# Fitting a nanobody to a bacterial amidase

How can one binder satisfy a surface that mixes hydrophobic side chains, exposed backbone and closely spaced charges of both signs? That is the problem posed by this site on N-acetylmuramoyl-L-alanine amidase from Ornithobacterium rhinotracheale. All structures and binding effects described here come from computation rather than experiment.

Target sequence: MKKVLNVLGIALLLLGMSFSQYDKKIVVIDAGHGGNDHGVVVDSNAEKAISLAIAKKVQNLFKDSEVEIVLLRDEDKFVPLTDRVAKIQKLNPDYVISLHMDSAKDTNRNGSTIYTSKKGKKHEASQALAQKFKNTDYFKDAQLGNANFILLRQVDCPSVIVELGFLTNEADRANLSSENGQAAIAEAIASVIKS

Starting nanobody (VHH): QVQLVESGGGLVQTGGSLRLSCAASGRTFSIKAMGWFRQAPGKEREFVSSIKLDIEATFYANSVKGRFTISRDNAKNTVYLQMNSLKAEDTAVYYCAATRGTPGRPWKASDVDYWGQGTQVTVSS

Computed backbone of the complex, before any changes:
């Protein structure tokens, strides 16, 4: 913004500390998979579709706020991992949340896992971000883990992968595939972003 | 189907190192995670380590954490177990394991879809 010296001179002094560079918080949501990469599929429930639905719900919760939510994809398309990293690096966001889902042969396995990378450029901040998830009622029982995924290693900002639950578990699948379940997950993610 | 072939076992002194390899062949596109179990004489097969192939998430049994490292070769359907600071208690048959699931947890034997034939690791003092 160019200087507006006459009309807003006093207003600029009062707001100067918050205006010197527009300091809008930018959070990237990475909906995993997409296009020909379906992710985990159980019955008619695909990881690629559920991750996108949740990502869009998070974005919609912030549409009129000072936080900008940027989706790496906003439709069912394939985005290569190198392109995801490049988009994140160009944007230089405050952090990245990548959404995924688990599966197991033992269908009783359930619950969420949050990954950071010990090889990540912002490892401590990424761990702090993961802890913010565990401070919510929804993710309080999530397991913490380490992953060496290229996205987590190569971005210059804090980053986490959130495994939202096991699509192979009946209860988790019902929650992940329902409108109310997806809305609840989106609200939990939003509470992390607001905190 | 999927075949898993271990190599790298053998005899090693306490404090030494050994590197196990497991190569997967066949219909490997369905394999989402690979790992290792071990079985000492008279004991049940126990989880050692695993890696999710998509995000390279790694898990370790408490008894090997800090001493063993699991890794993969992206160009080959191969995983490795680097075993350092070996102890007599590490003596066992080591089995490669693979699953079509992506459990974000240490594995149970019930998670495994495919087993290797096993390779003997003997740690002598």
């Amino acid at each position: 913004m160019k200087k507006v010296l006459n009309v807003l001179g006093i207003a600029l002094l009062l707001l100067g500390m918050s205006f010197s560079q527009y300091d809008k918080k930018i959070v990237v949501i990475d909906a995993g998979h997409g296009g020909n990469d379906h992710g985990v599929v159980v019955d008619s429930n695909a990881e690629k579709a559920i991750s996108l639905a949740i990502a869009k719900k998070v974005q919609n919760l912030f549409k009129d706020s000072e936080v900008e939510i940027v989706l790496l994809r906003d439709e069912d398309k394939f985005v290569p991992l190198t392109d995801r990293v490049a988009k994140i690096q160009k944007l230089n966001p405050d952090y990245v949340i990548s959404l995924h889902m688990d599966s197991a042969k033992d269908t009783n396995r359930n619950g969420s896992t949050i990954y950071t990378s010990k090889k990540g450029k912002k490892h401590e901040a990424s761990q702090a971000l993961a802890q913010k998830f565990k401070n919510t009622d929804y993710f309080k029982d999530a397991q913490l883990g380490n992953a060496n995924f290229i996205l987590l290693r190569q971005v210059d900002c804090p980053s986490v992968i959130v495994e939202l639950g096991f699509l192979t578990n009946e209860a988790d699948r019902a929650n992940l595939s329902s409108e109310n379940g997806q809305a609840a997950i989106a609200e939990a993610i939003a509470s992390v972003i607001k905190s | 189907q999927v075949q898993l072939v271990e190599s790298g076992g053998g005899l090693v002194q306490t404090g030494g190192s050994l590197r196990l390899s497991c190569a997967a062949s066949g219909r490997t596109f369905s394999i989402k995670a690979m790992g290792w179990f071990r079985q000492a004489p008279g004991k049940e097969r126990e989880f050692v380590s695993s890696i999710k192939l998509d995000i390279e998430a790694t898990f370790y049994a408490n008894s090997v954490k800090g001493r063993f490292t699991i890794s993969r070769d992206n160009a080959k359907n191969t995983v490795y177990l680097q075993m350092n600071s070996l102890k007599a208690e590490d003596t066992a048959v080591y089995y490669c394991a693979a699953t079509r699931g992506t459990p974000g947890r240490p594995w149970k034997a019930s998670d495994v879809d495919y087993w290797g034939q096993g390779t003997q690791v003997t740690v002598s003092s």

Residues are numbered sequentially along each chain, not by an antibody scheme. Each mutant is made from, and compared with, the working design, meaning the best binder so far.

## K108Y

The binder's K108, in CDR3, rests against target R109. What happens when tyrosine takes its place?

Predicted affinity stays about level, and the swap is not kept. Y108 also lies against R109, while binder R105 gains contact with that arginine and binder S110 hydrogen-bonds to target D106. These additions apparently bring little net benefit.

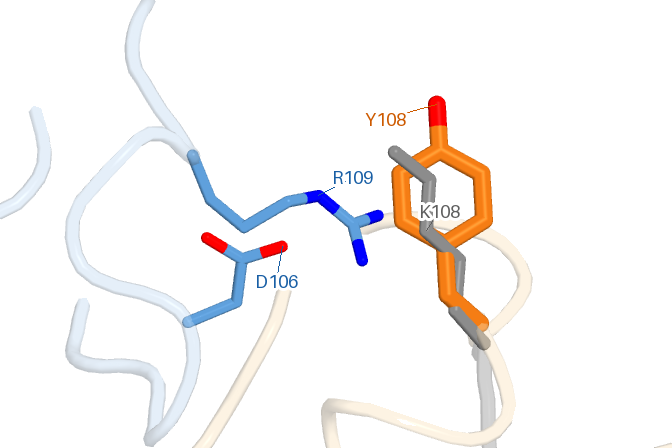
K108Y near target D106 and R109, with the old side chain gray, the new one orange and target residues blue. Each close-up shows one of several predicted models, with close polar atoms joined by dashes; the discussion ignores those that don't recur across predictions.

## I55L

In CDR2, binder I55 nestles among target Y115, F149 and I161 and pairs its backbone with N148 and F149. Does changing to leucine matter?

The mutant roughly ties in the prediction, so isoleucine stays. Leucine meets the same hydrophobic side chains. The backbone bond to target N148 goes, while the backbone of binder G104 bonds to target D102. The patch seems to tolerate different branching at the same size.

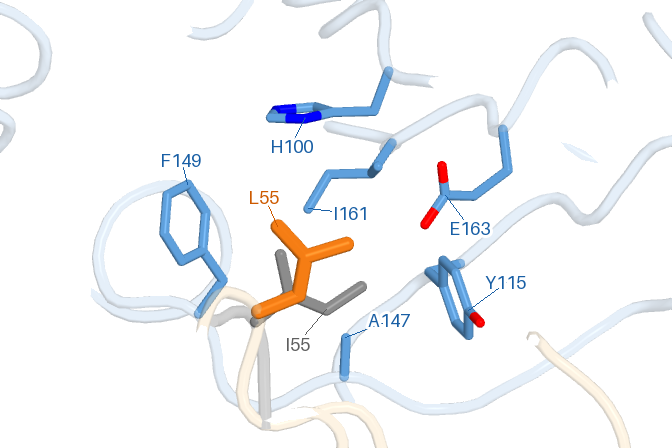
I55L among target Y115, F149 and I161.

## F59I

The ring of binder F59, in CDR2, leans on target Y115. Can isoleucine do that job?

The modelled interaction gets weaker, and F59 is retained. I59 makes no lasting target contact, although binder T58 gains a hydrogen bond to target N146. Reaching Y115 probably takes the length and flat face of a ring.

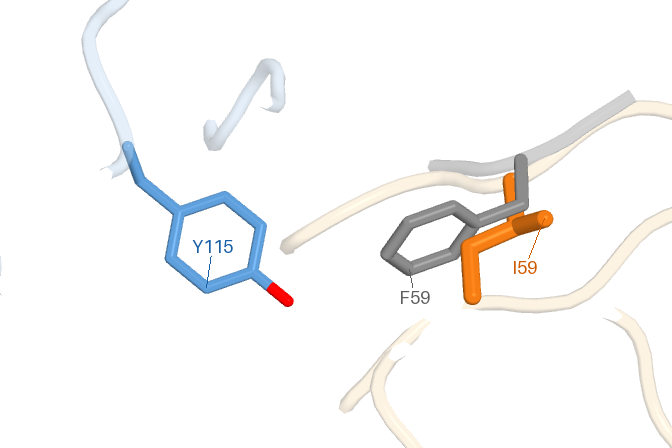
F59I beside target Y115.

## D113S

Binder D113, in CDR3, forms a salt bridge with target K105. How does a neutral serine fare?

It comes out behind in the prediction and is dropped. S113 only grazes the lysine. Binder P103 gains contact with target F166, and binder R105 loses its hydrogen bond to target T113. The missing charge pair is the likeliest cost.

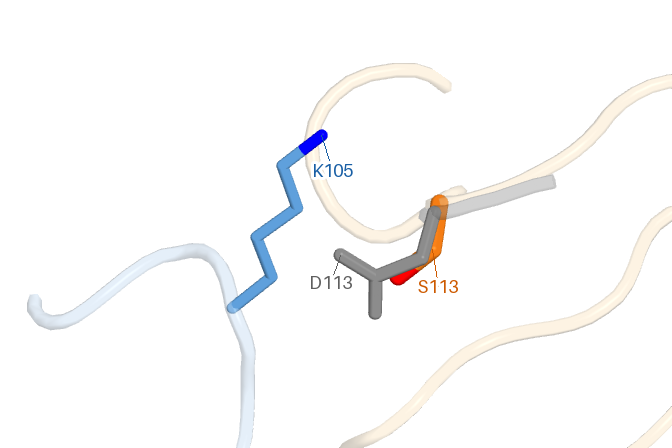
D113S beside target K105.

## G104Y

Binder G104, in CDR3, lightly brushes target D102, T113, Y115 and F166. What follows from putting tyrosine here?

Predicted affinity falls sharply, so glycine remains. The mutant cannot be placed reliably on the target, leaving no new contacts to interpret. There may be no room for a ring, or the loop may need a backbone shape that favors glycine.

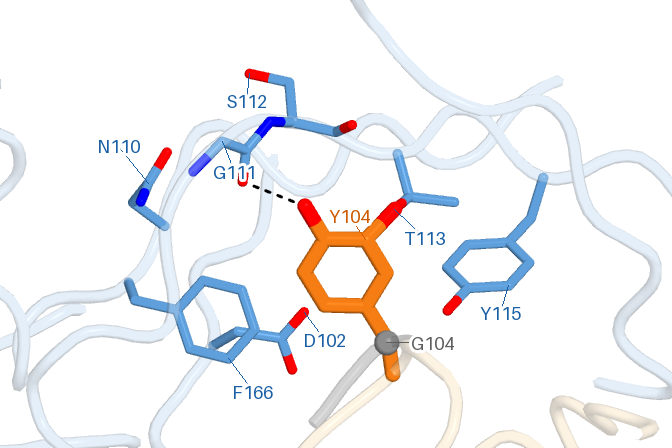
G104Y with target D102, T113, Y115 and F166.

## D111E

In CDR3, binder D111 makes a salt bridge with target R109 but sits near the like charge of target D106. What does lengthening it to glutamate do?

The modelled interaction gets stronger, and D111E enters the working design. E111 merely skims target K105, with neither the bridge nor the close approach to D106. Binder T58 gains a hydrogen bond to target N146, while binder T102, R105 and V112 lose hydrogen bonds. Relief of repulsion may help, but the contacts do not clearly explain the gain.

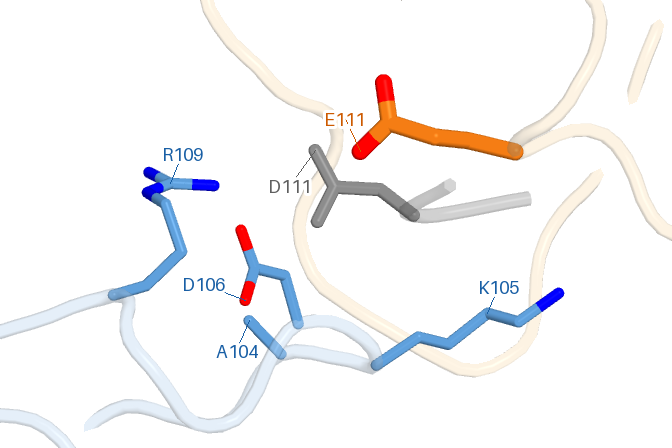
D111E near target K105, D106 and R109.

## I55F and D113E

Binder I55 touches target Y115, A147, F149 and I161, and binder D113 pairs with target K105. What if both grow, to phenylalanine and glutamate respectively?

Together they come out behind in the prediction, and neither is kept. F55 reaches target H100 and E163 but leaves A147, while E113 loses the salt bridge. Crowding by the ring or the broken charge pair could be responsible; this mutant cannot separate them.

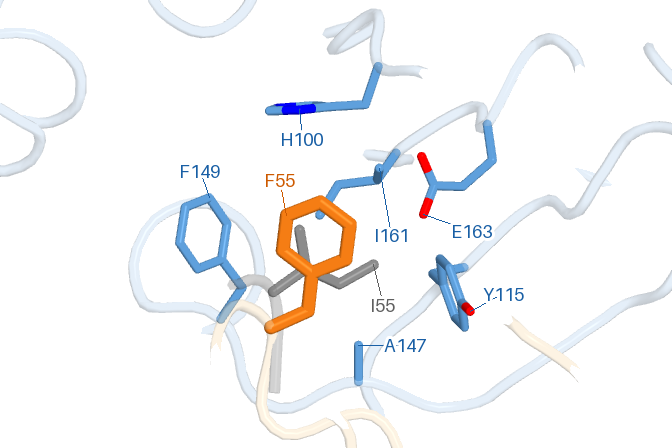
I55F among target H100, Y115, F149, I161 and E163.

## I55V and T102S

Binder I55 occupies the hydrophobic patch, while binder T102, in CDR3, hydrogen-bonds to target D102, S103 and R109. What comes of trimming them to valine and serine?

The modelled interaction gets much weaker, and both swaps are discarded. V55 keeps the same partners, but S102 bonds only with S103. A looser CDR3 attachment, a less completely filled patch, or both may account for the loss.

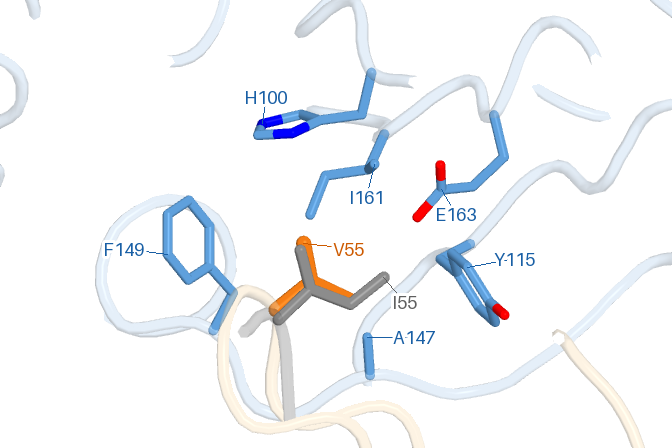
I55V among target Y115, A147, F149 and I161.

## P103E

The backbone of binder P103, in CDR3, hydrogen-bonds to target R109. How does glutamate compare?

Predicted affinity falls, leaving proline in the working design. E103 trades that bond for backbone pairing with target S103 and brings its charge close to target D102. With no salt bridge to compensate, repulsion between the acids plausibly outweighs the new bond.

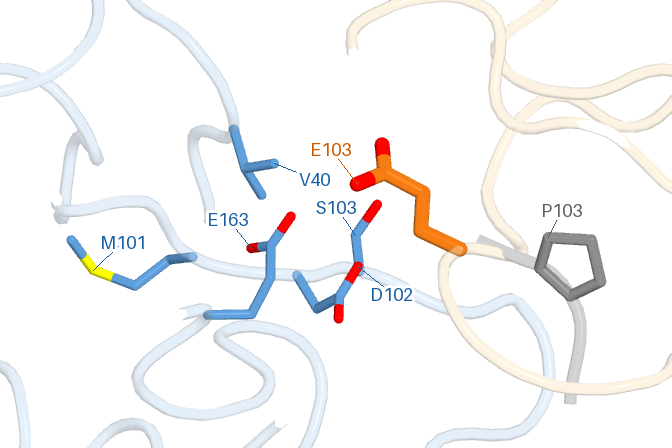
P103E near target D102, S103 and E163, with the old binder laid onto the new pose.

## E56G

Binder E56, in CDR2, lies against target N148, and their backbones hydrogen-bond. What happens if glycine replaces it?

This mutant comes out far behind in the prediction and is set aside. No trustworthy bound arrangement emerges. Glycine removes the side chain and adds flexibility, which could unsettle the stretch of CDR2 that pairs with the target.

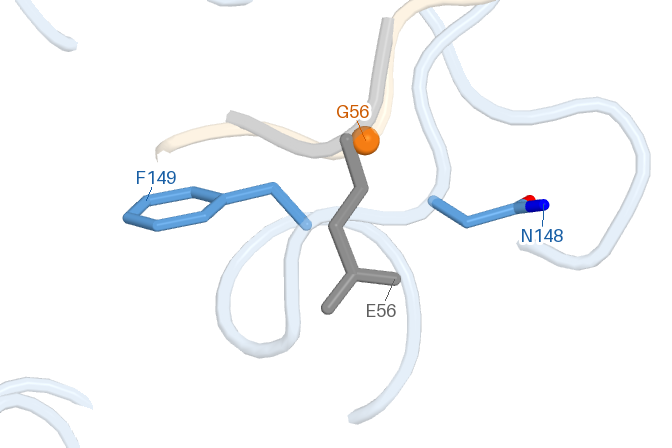
E56G beside target N148 and F149.

## T102V

Binder T102 hydrogen-bonds to target D102, S103 and R109 through its hydroxyl and backbone. Can valine, similar in shape, stand in?

The modelled interaction gets weaker, so threonine stays. V102 rests on S103 without any of those hydrogen bonds. Because the swap exchanges a hydroxyl for a methyl group, the hydroxyl probably helps hold this segment in register.

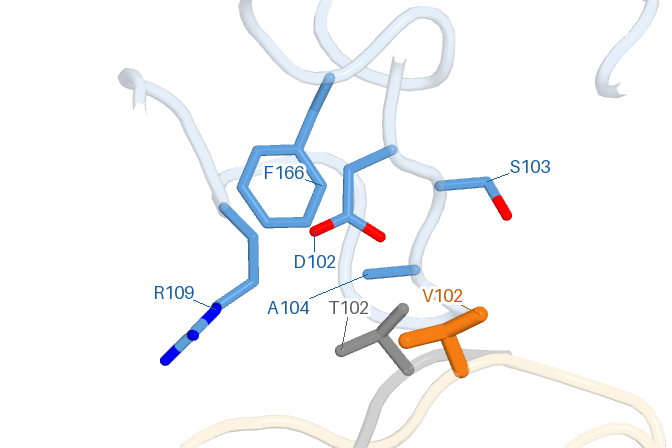
T102V near target D102, S103 and R109.

## E56Y

Binder E56 contacts target N148 and pairs with its backbone. What does a tyrosine do in this position?

Predicted affinity falls steeply, and E56 is retained. Y56 preserves both kinds of contact, so the contacts do not explain the result. Since glycine also fares badly, something particular to glutamate, perhaps its charge, may matter.

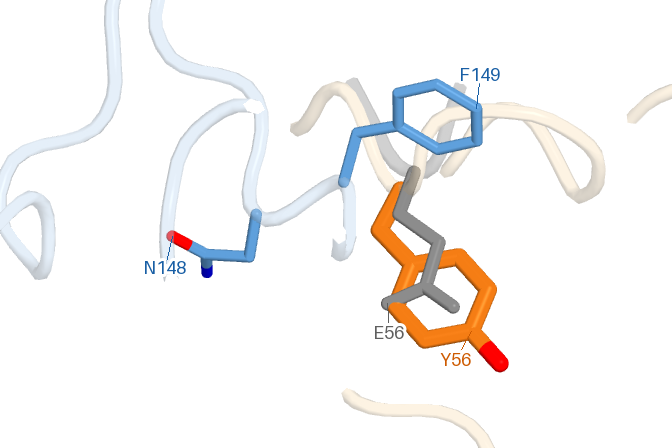
E56Y beside target N148 and F149.

## D54Y and A109P

Binder D54, in CDR2, sits near the like charge of target E163, while binder A109, in CDR3, has no stable target contact. How do tyrosine at 54 and proline at 109 perform together?

They come out ahead in the prediction, and both join the working design. Y54 removes the acid pairing and settles against target H33 and F149, a plausible source of the gain. P109 makes no stable contact but might stiffen its loop, so neither swap can take sole credit.

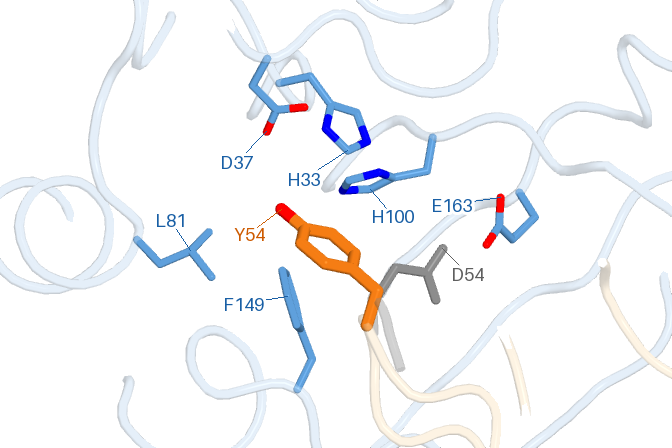
D54Y among target H33, L81, H100, F149 and E163.

## G101Y

Binder G101, in CDR3, makes only glancing contact with target S103 and A104. What is the effect of adding a tyrosine side chain?

Predicted affinity rises, and the swap is carried forward. Y101 spreads across target S103, A104, K105 and T168, and binder Y54 now also reaches target L81 and H100. The added packing appears to outweigh losses between binder T102 and target D102, and between binder I55 and target A147.

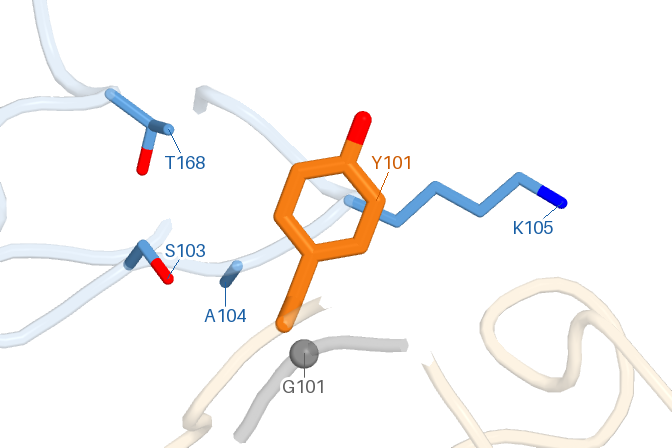
G101Y with target S103, A104, K105 and T168.

## I55E

Binder I55 sits against target Y115, F149 and I161, with backbone bonds to N148 and F149. How does the site respond to glutamate?

The modelled interaction gets far weaker, and isoleucine stays. The mutant has no dependable placement on the target. Burying a charge among hydrophobic groups, near the acidic target E163, is probably too costly.

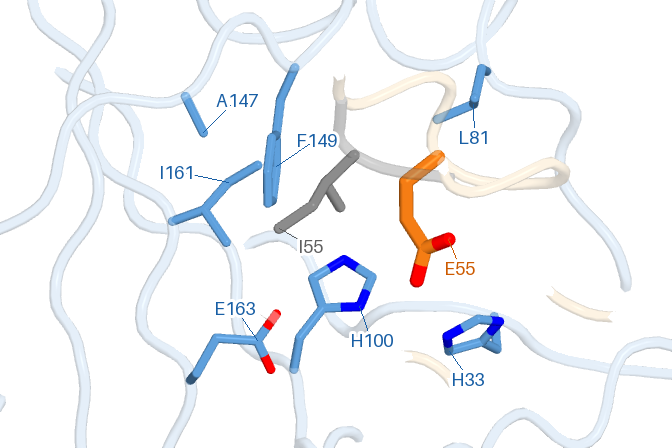
I55E among target F149, I161 and E163.

## P103E alongside Y54, Y101 and P109

In the current working design, binder P103 only brushes target D102, S103, A104 and F166. What does glutamate do in this setting?

The mutant comes out ahead in the prediction and becomes the working design. E103 again pairs with the backbone of target S103 and lies near D102, but now it also contacts target A104 and F166 and forms a salt bridge with R109. Binder K108 loses a bridge to target D106. The intervening swaps may have positioned CDR3 so that the glutamate finds a positive partner to offset the repulsion.

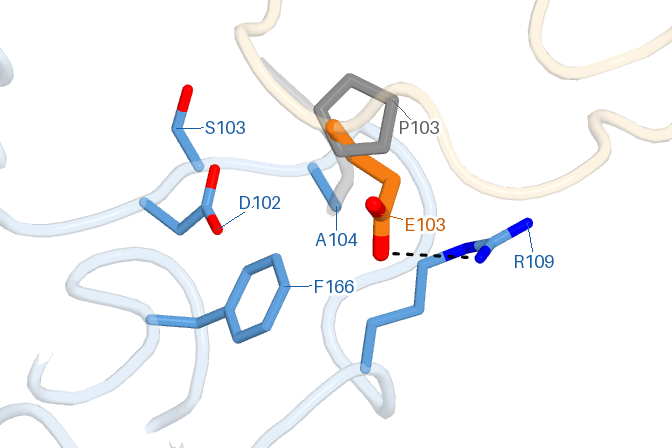
P103E with target D102, S103, A104, R109 and F166.

## Y101R

Binder Y101 covers target S103, A104, K105 and T168. How does arginine compare?

Predicted affinity falls, so tyrosine is kept. R101 still touches S103, A104 and K105 but loses T168. The ring likely covers this surface better, and a positive charge beside the target's lysine may be unwelcome.

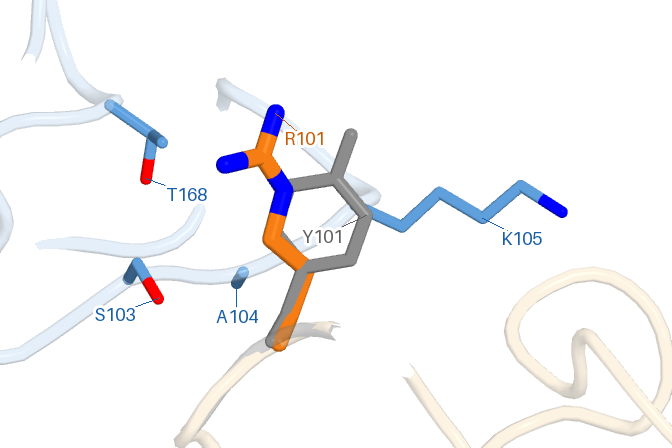
Y101R with target S103, A104, K105 and T168.

## The resulting design

The best design overall carries D54Y, G101Y, P103E, A109P and D111E. It comes out far ahead of the starting nanobody in the prediction, with a confidently modelled interface.

Final sequence: QVQLVESGGGLVQTGGSLRLSCAASGRTFSIKAMGWFRQAPGKEREFVSSIKLYIEATFYANSVKGRFTISRDNAKNTVYLQMNSLKAEDTAVYYCAATRYTEGRPWKPSEVDYWGQGTQVTVSS

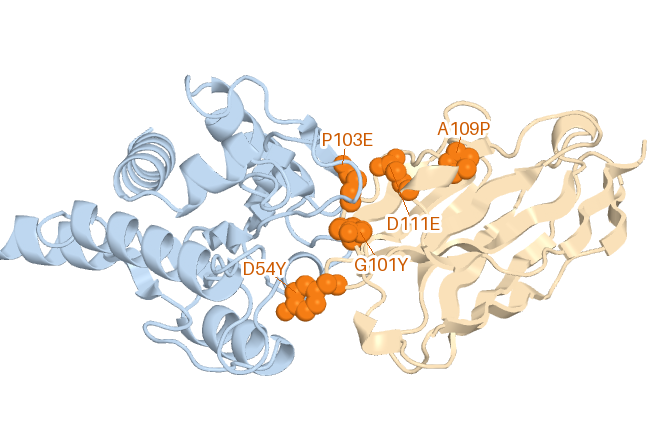
The whole final complex, with the target pale blue, the binder pale orange and side chains that differ from the start as orange spheres.

## What this target wants from a binder

In CDR2, the predictions favor hydrophobic packing alongside backbone pairing with target N146, N148 and F149. Binder position 55 suits isoleucine or leucine, 56 suits glutamate, and 59 suits a ring that reaches target Y115. Tyrosine at 54 is favored too, though tested only together with proline at 109. Binder K52 bridges target D102 and E163, but no swap tests its importance.

In CDR3, they favor tyrosine at 101, threonine at 102 for hydrogen bonding, glycine at 104, glutamate at 111, and aspartate at 113 to pair with target K105. Glutamate at 103 helps in the setting where it reaches target R109.

The predictions argue against a charge at binder position 55, a bulky ring at 104, glycine or tyrosine at 56, and arginine at 101. They also disfavor giving up the ring at 59, the hydroxyl at 102 or the salt bridge at 113, and placing an acid beside target D102 without a positive partner.